Substitutions in a minibinder against a Streptomyces SUKH-3 domain-containing protein

The target is a SUKH-3 domain-containing protein from Streptomyces.

Target sequence: MDFTSGLTPTTMAALRLAGWFPGRCVDVSSDVQSLEGQGYVPSPVTTDFLASFRGLKIGPAREDGPNFINGEPFFVDAVGVGGRHQDEASVIGSVIGGSWFPVGWWLSYSHVFMRQDGAVAAYANGLIWSLGSTPGEGLDLMVSADRPLICVHAPNGMKPWPK

Starting binder sequence: MSKEEILKALRELYEEYKALGVEKVEKRDFFRPLLDRLRGASDAVKNLIVVHAMEKIKAAGSKGAEMSKETALKALERAIKVIEKLD

Structure prediction before any mutation:
């Protein structure tokens, strides 16, 4: 699956700086098998995303994005996120539907999940952010902060953050 | 977790960071153990701690992935003070 055909030049540059190259395909079968044994449901989209990007620290393009502070890279580490956060994937599913698979860390305190169709969301201590309807939209947002974060769930009394 | 348990965890982390032999830490290496220790706390409390810690980190000028140990300690002090004021 080609995740790069619609990316901005800024995101493409961030991918190459992180070590991505055309045709990159790492063997993720043991990671996926381990996560499947923990109750996550893999899909062709999530498996191909990990095969393309596993282990990369992607972006950011700048420390202060135009719409929010995004000073930390997106770190593709499905096993690291998935090991203790199945309940977070379940909460995302209950709020916005679908089955969500772990893909990595963003902003140190948030965990990034991907739905079976490629939609991307972040979970941060009860807050849920929609990062994009496709993997490429999620990558562009995390690298560039070129549009506002969309908070789709904030438990009572919580202020969405980052702003 | 009770308020007292949260404060105990934060104060223990403070002493652990104070004892580190490094001058800089990565923000994720700060937040991951912090949130692991606070696993039993409500989402509202964990979010409050993260927001105040990050505001302190930002105020110290730490925009990238790293911060000084001194900044990490000040972020923990801020978190402790915020939790001490809860009813």
């Amino acid at each position: 699956m080609d995740f790069t055909s619609g990316l901005t030049p800024t995101t493409m540059a961030a991918l190459r700086l992180a070590g991505w190259f055309p045709g990159r395909c790492v063997d993720v079968s043991s990671d996926v098998q381990s996560l499947e044994g923990q109750g996550y449901v893999p899909s062709p989209v999530t498996t191909d995303f990990l095969a393309s990007f596993r282990g990369l620290k992607i972006g950011p393009a700048r420390e202060d994005g135009p719409n929010f502070i995004n000073g930390e890279p997106f770190f593709v580490d499905a096993v690291g996120v998935g090991g203790r956060h199945q309940d977070e994937a379940s909460v995302i599913g209950s709020v916005i539907g679908g089955s969500w698979f772990p893909v990595g860390w963003w902003l140190s305190y948030s965990h990034v999940f991907m739905r079976q169709d490629g939609a991307v969301a972040a979970y941060a201590n009860g807050l849920i952010w929609s990062l994009g309807s496709t993997p490429g939209e999620g990558l562009d947002l995390m690298v560039s902060a070129d549009r506002p974060l969309i908070c789709v769930h904030a438990p009572n009394g919580m202020k969405p953050w980052p702003k | 977790m009770s308020k007292e348990e949260i404060l105990k965890a934060l104060r223990e982390l403070y002493e652990e960071y104070k004892a580190l032999g490094v001058e800089k830490v990565e923000k994720r290496d700060f937040f991951r153990p912090l949130l692991d220790r606070l696993r039993g706390a409500s989402d509202a409390v964990k979010n409050l701690i993260v927001v105040h810690a990050m505001e302190k980190i930002k105020a110290a000028g730490s925009k990238g992935a790293e911060m000084s140990k001194e900044t990490a300690l000040k972020a923990l002090e801020r978190a402790i003070k915020v939790i001490e004021k809860l009813d």

All structures and binding outcomes described here are computed, not measured.

1. The first mutant carries V50E, replacing a valine in binder helix 3 that rests against target Y109. The substitution is predicted to be severely damaging, and the starting design remains the baseline. The mutant cannot be placed reliably on the target. A likely reason is the cost of burying a charge where a nonpolar side chain met an aromatic ring.

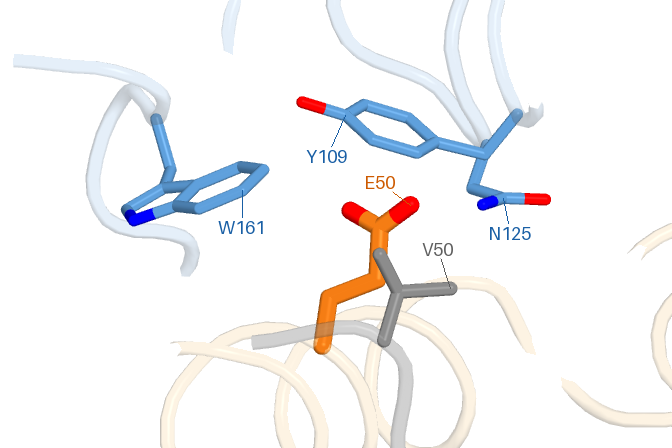
V50E overlaid on the earlier pose, with the old side chain in gray, the new one in orange, and target Y109, N125 and W161 in blue. Here and below, any dashes link polar atoms that lie close in one sampled model; a bond that most other predictions lack is treated as absent in the text.

2. K27R, L35R and D36W alter helix 2, where K27 touches target E72, L35 touches target Y109, and D36 forms a salt bridge with target R84. This mutant is expected to be a much weaker binder. No dependable binding arrangement emerges. Added charge beside Y109 or the bulk of tryptophan could be responsible, but their effects cannot be separated.

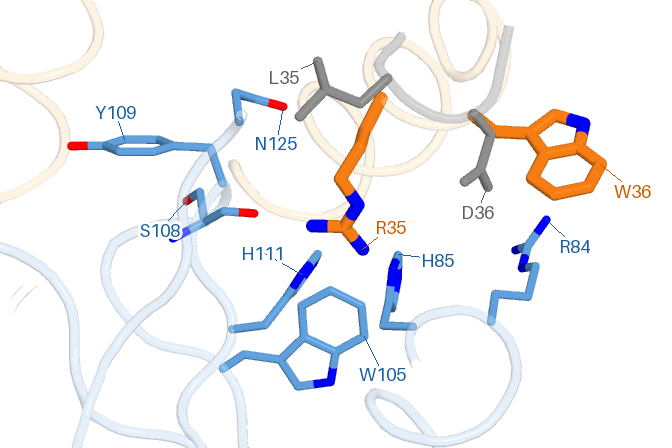
L35R and D36W overlaid on the earlier pose, with target residues including R84, W105 and Y109.

3. K56V replaces a helix 3 lysine that has no persistent contact with the target. It is predicted to be tolerated, with no clear gain, and is not kept. The valine also makes no lasting contact, which probably explains the indifference, although binder F31 now reaches target Y109.

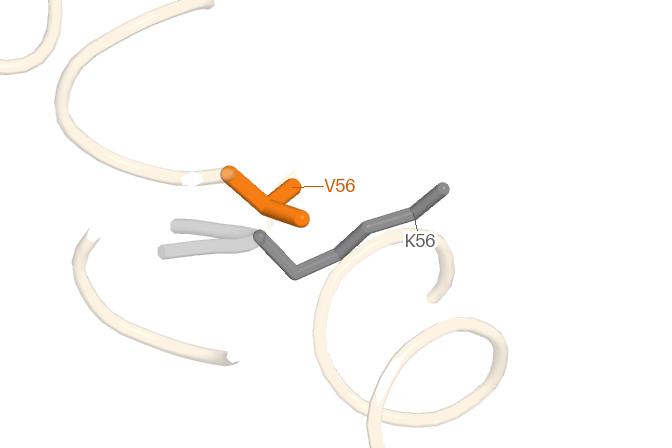
K56V, with no target residue near enough to draw.

4. K46S shortens a helix 3 side chain that lies against target N125. The prediction is a far weaker binder, whose position on the target is uncertain. Serine may simply be too short to supply the contact that lysine makes.

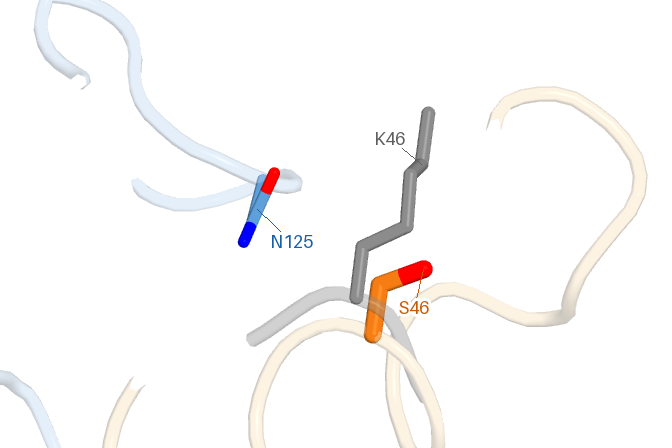
K46S with target N125.

5. In helix 2, F31T replaces a phenylalanine that sits against target S108. This is predicted to be highly damaging. There is no reliable complex to inspect, but a small, β-branched threonine plausibly covers less surface than the ring and suits a helix less well.

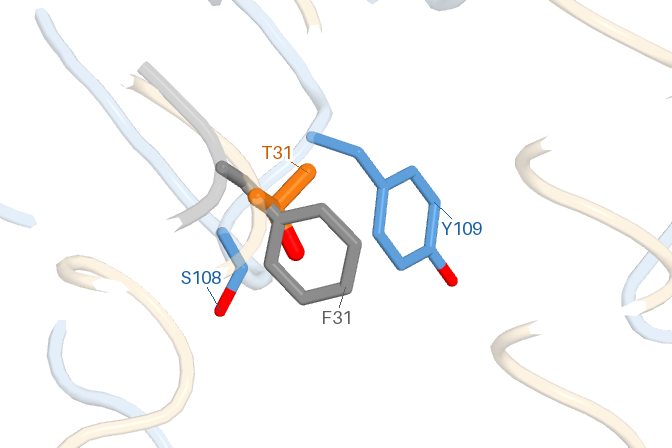
F31T with target S108 and Y109.

6. R32E reverses the charge of a helix 2 residue that leans on target W105. The substitution is predicted to be advantageous, and this mutant becomes the baseline. E32 keeps the W105 contact, forms a salt bridge with target R84, and hydrogen-bonds to target H85 and H111. Elsewhere, binder E26 pairs with target K57, while binder F31 and A65 gain contacts with target Y109 and P73, respectively. A carboxylate probably complements this patch of arginine and histidines better than another positive charge does.

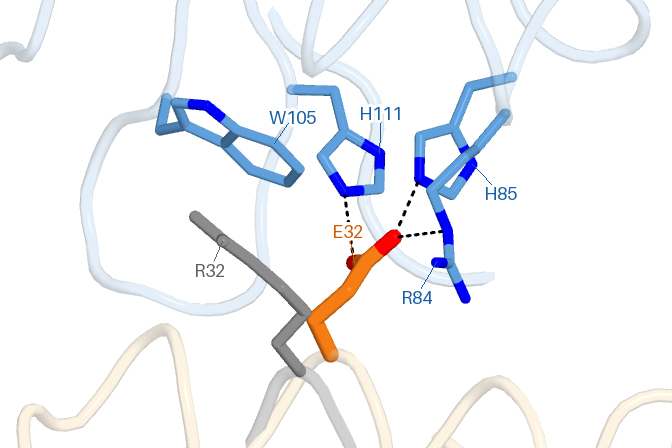
R32E with target R84, H85, W105 and H111.

7. V50I, V51A and M54A come together in helix 3. In the baseline, V50 contacts target Y109, V51 contacts target W161, and M54 touches both. The combination is predicted to be strongly damaging. I50 and A51 keep their partners, but A54 only grazes the rings, and the contacts of binder E26 and A65 with target K57 and P73 disappear. The alanines may leave too little nonpolar surface against the aromatics, though no substitution is tested alone.

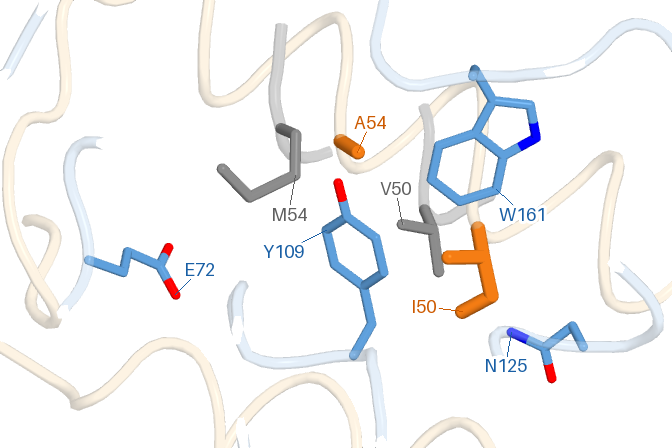
V50I and M54A with target E72, Y109, N125 and W161.

8. A65D changes a binder loop alanine that touches target P73. A much weaker binder is expected, and the modelling finds no trustworthy placement for it. Aspartate may pay a penalty for shedding water beside the nonpolar proline ring.

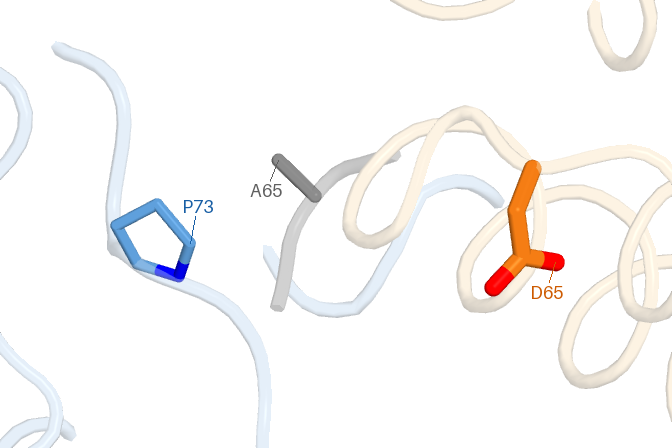
A65D overlaid on the earlier pose, with target P73.

9. The next mutant combines R28F and L35E in helix 2 with N47Y in helix 3. R28 lies against target F75 and W105, L35 brushes target Y109 and N125, and N47 touches target M158. Together the substitutions are predicted to be very damaging. F28 retains the arginine's partners and adds target S108, and E35 hydrogen-bonds to target H111. Y47 meets target L127, M158 and W161 and bonds to the backbone of target K159. However, binder E32 loses its hydrogen bonds to the histidines, and binder K46 leaves target N125. E35 may compete with E32 for the same patch, so that new contacts displace more useful ones.

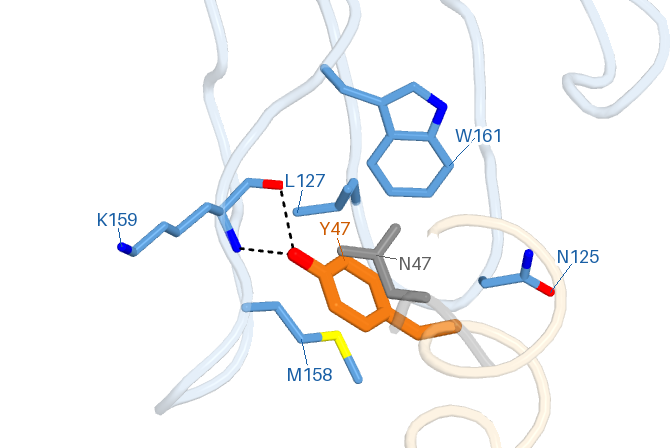
N47Y with target N125, L127, M158, K159 and W161.

10. N47F and V51I in helix 3 accompany K63S in the binder loop. The original residues contact target M158, W161 and E63, respectively. This mutant is expected to be a weaker binder than the baseline. F47 spreads over target N125, L127, M158 and W161, I51 stays on W161, and S63 hydrogen-bonds to target E63. Meanwhile, binder E26 and A65 lose their hold on target K57 and P73. Extra bulk might shift the binder, or the lysine's charge might be missed; the contacts do not settle which.

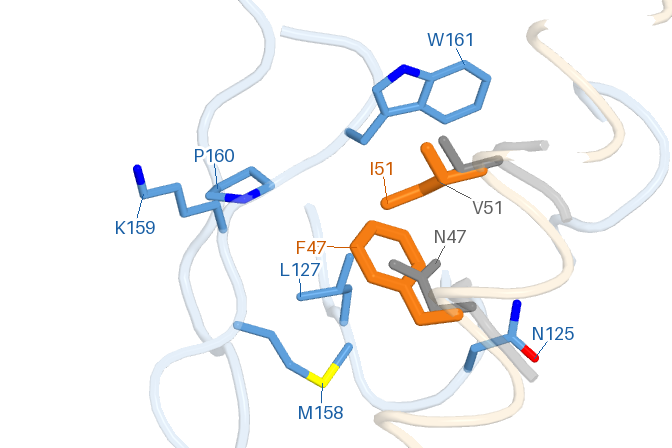
N47F and V51I with target residues including N125, L127, M158 and W161.

11. K46R, V50I and K58R change helix 3 residues that touch target N125, Y109 and I69, respectively. The set is predicted to be advantageous and joins R32E in the baseline. R46 hydrogen-bonds to N125, I50 contacts both Y109 and N125, and R58 stays against I69. Binder K63 gains a salt bridge with target D64, and binder K27 reaches target S108. Binder D43 moves from target N125 and G126 to P155, while binder M54 loses target Y109. Slightly larger side chains of similar chemistry appear to improve the fit, but the credit belongs to the set. V50I also occurs in mutant 7, a reminder that a combination's outcome need not apply to each member.

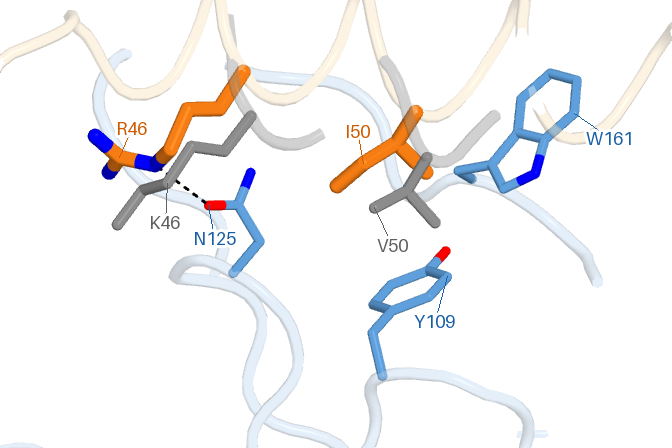
V50I and K46R with target Y109, N125 and W161.

12. K63E reverses the charge of the binder loop lysine that touches target E63 and pairs with target D64. The result is expected to be a far weaker binder. The new glutamate has no stable contact with the target, most likely because these acidic residues repel it. The loss of positive charge may therefore also have contributed in mutant 10.

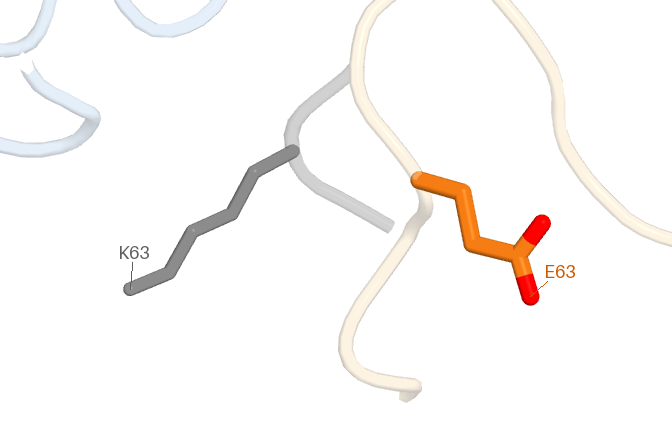
K63E with the old binder overlaid on the new pose and no target residue near enough to draw.

13. N47Q adds a methylene group to the helix 3 side chain that contacts target M158. This mutant is expected to be a stronger binder and becomes the baseline. Q47 keeps the M158 contact and adds a hydrogen bond to the backbone of target K159. The extra length probably brings the amide within reach. Tyrosine makes a bond to the same backbone in mutant 9, but with much more bulk and alongside other substitutions.

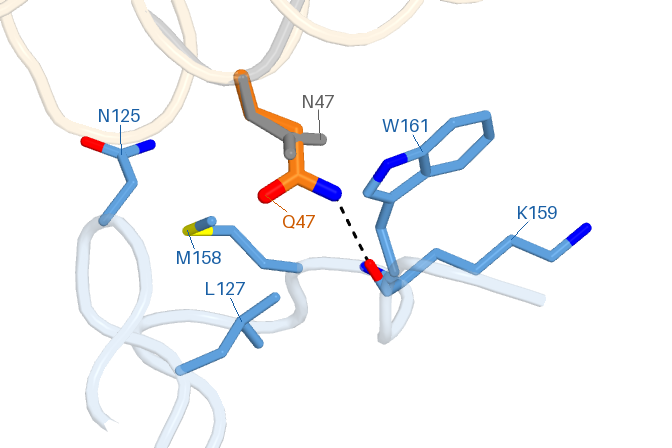
N47Q with target N125, L127, M158, K159 and W161.

14. A65G removes the methyl group of the binder loop alanine, which now only skims target G71, E72 and P73. The change is predicted to be tolerated without clear benefit, so the baseline keeps alanine. Glycine remains in marginal contact with E72 and P73. Binder R28 comes near the like charge of target K57, and binder R58 loses a contact with target W161. The methyl group apparently contributes little.

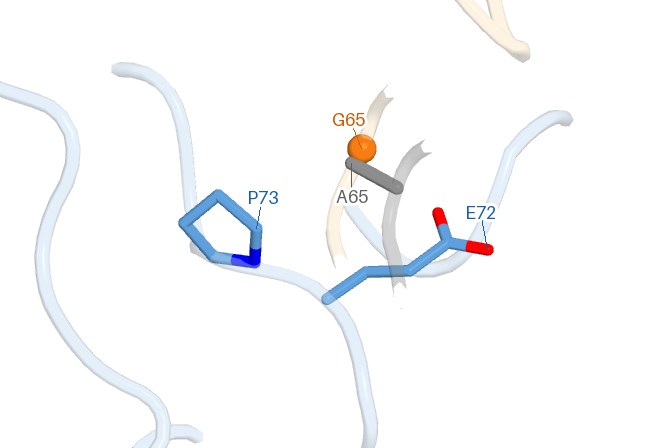
A65G with target E72 and P73.

15. A65D is now made in the current baseline, where the alanine lightly touches target G71, E72 and P73. It is predicted to be severely damaging. D65 forms a salt bridge with target K57 and rests on P73, but binder K27 and L35 lose their contacts with target S108 and Y109. Since glycine is tolerated and aspartate fares badly in both backgrounds, added charge or bulk here probably costs more than a salt bridge repays.

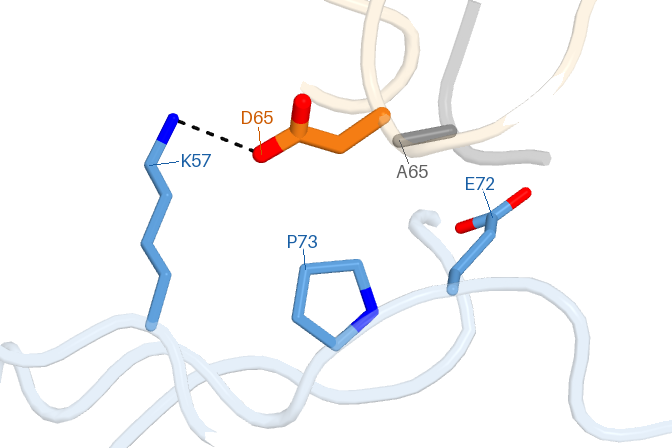
A65D with target K57, E72 and P73.

The best design overall is mutant 13, which carries R32E, K46R, N47Q, V50I and K58R. It is expected to be a much stronger binder than the starting design, and its interface is predicted with confidence.

Final binder sequence: MSKEEILKALRELYEEYKALGVEKVEKRDFFEPLLDRLRGASDAVRQLIIVHAMEKIRAAGSKGAEMSKETALKALERAIKVIEKLD

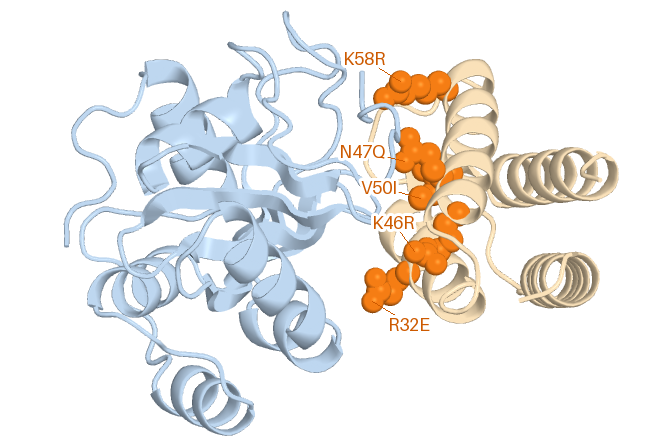
The final complex, with the target in pale blue, the binder in pale orange, and side chains that differ from the start as orange spheres.

Against this target, the predictions favor substantial nonpolar side chains around target Y109 and W161. Binder F31, L35 and I50 cover the tyrosine, while V51 and M54 lie against the tryptophan. Long basic side chains extend the packing, with binder R28 on target F75 and W105, and binder R58 on target I69 and W161.

Around that center, the predictions favor polar groups of matching charge and sufficient reach. The clearest cases are glutamate at binder position 32, facing target H85 and H111, glutamine at 47, reaching the backbone of target K159, and lysine at 63, beside target E63 and D64. Position 46 appears to need a long side chain, lysine or arginine, to meet target N125. Binder K27 also pairs with target E72, though its contribution is not isolated.

The predictions disfavor acidic residues at binder positions 50, 63 and 65, and small polar ones at 31 and 46. Charge at 35, aromatics at 47 and alanines at 51 and 54 are also suspect, although that evidence comes only from combined substitutions.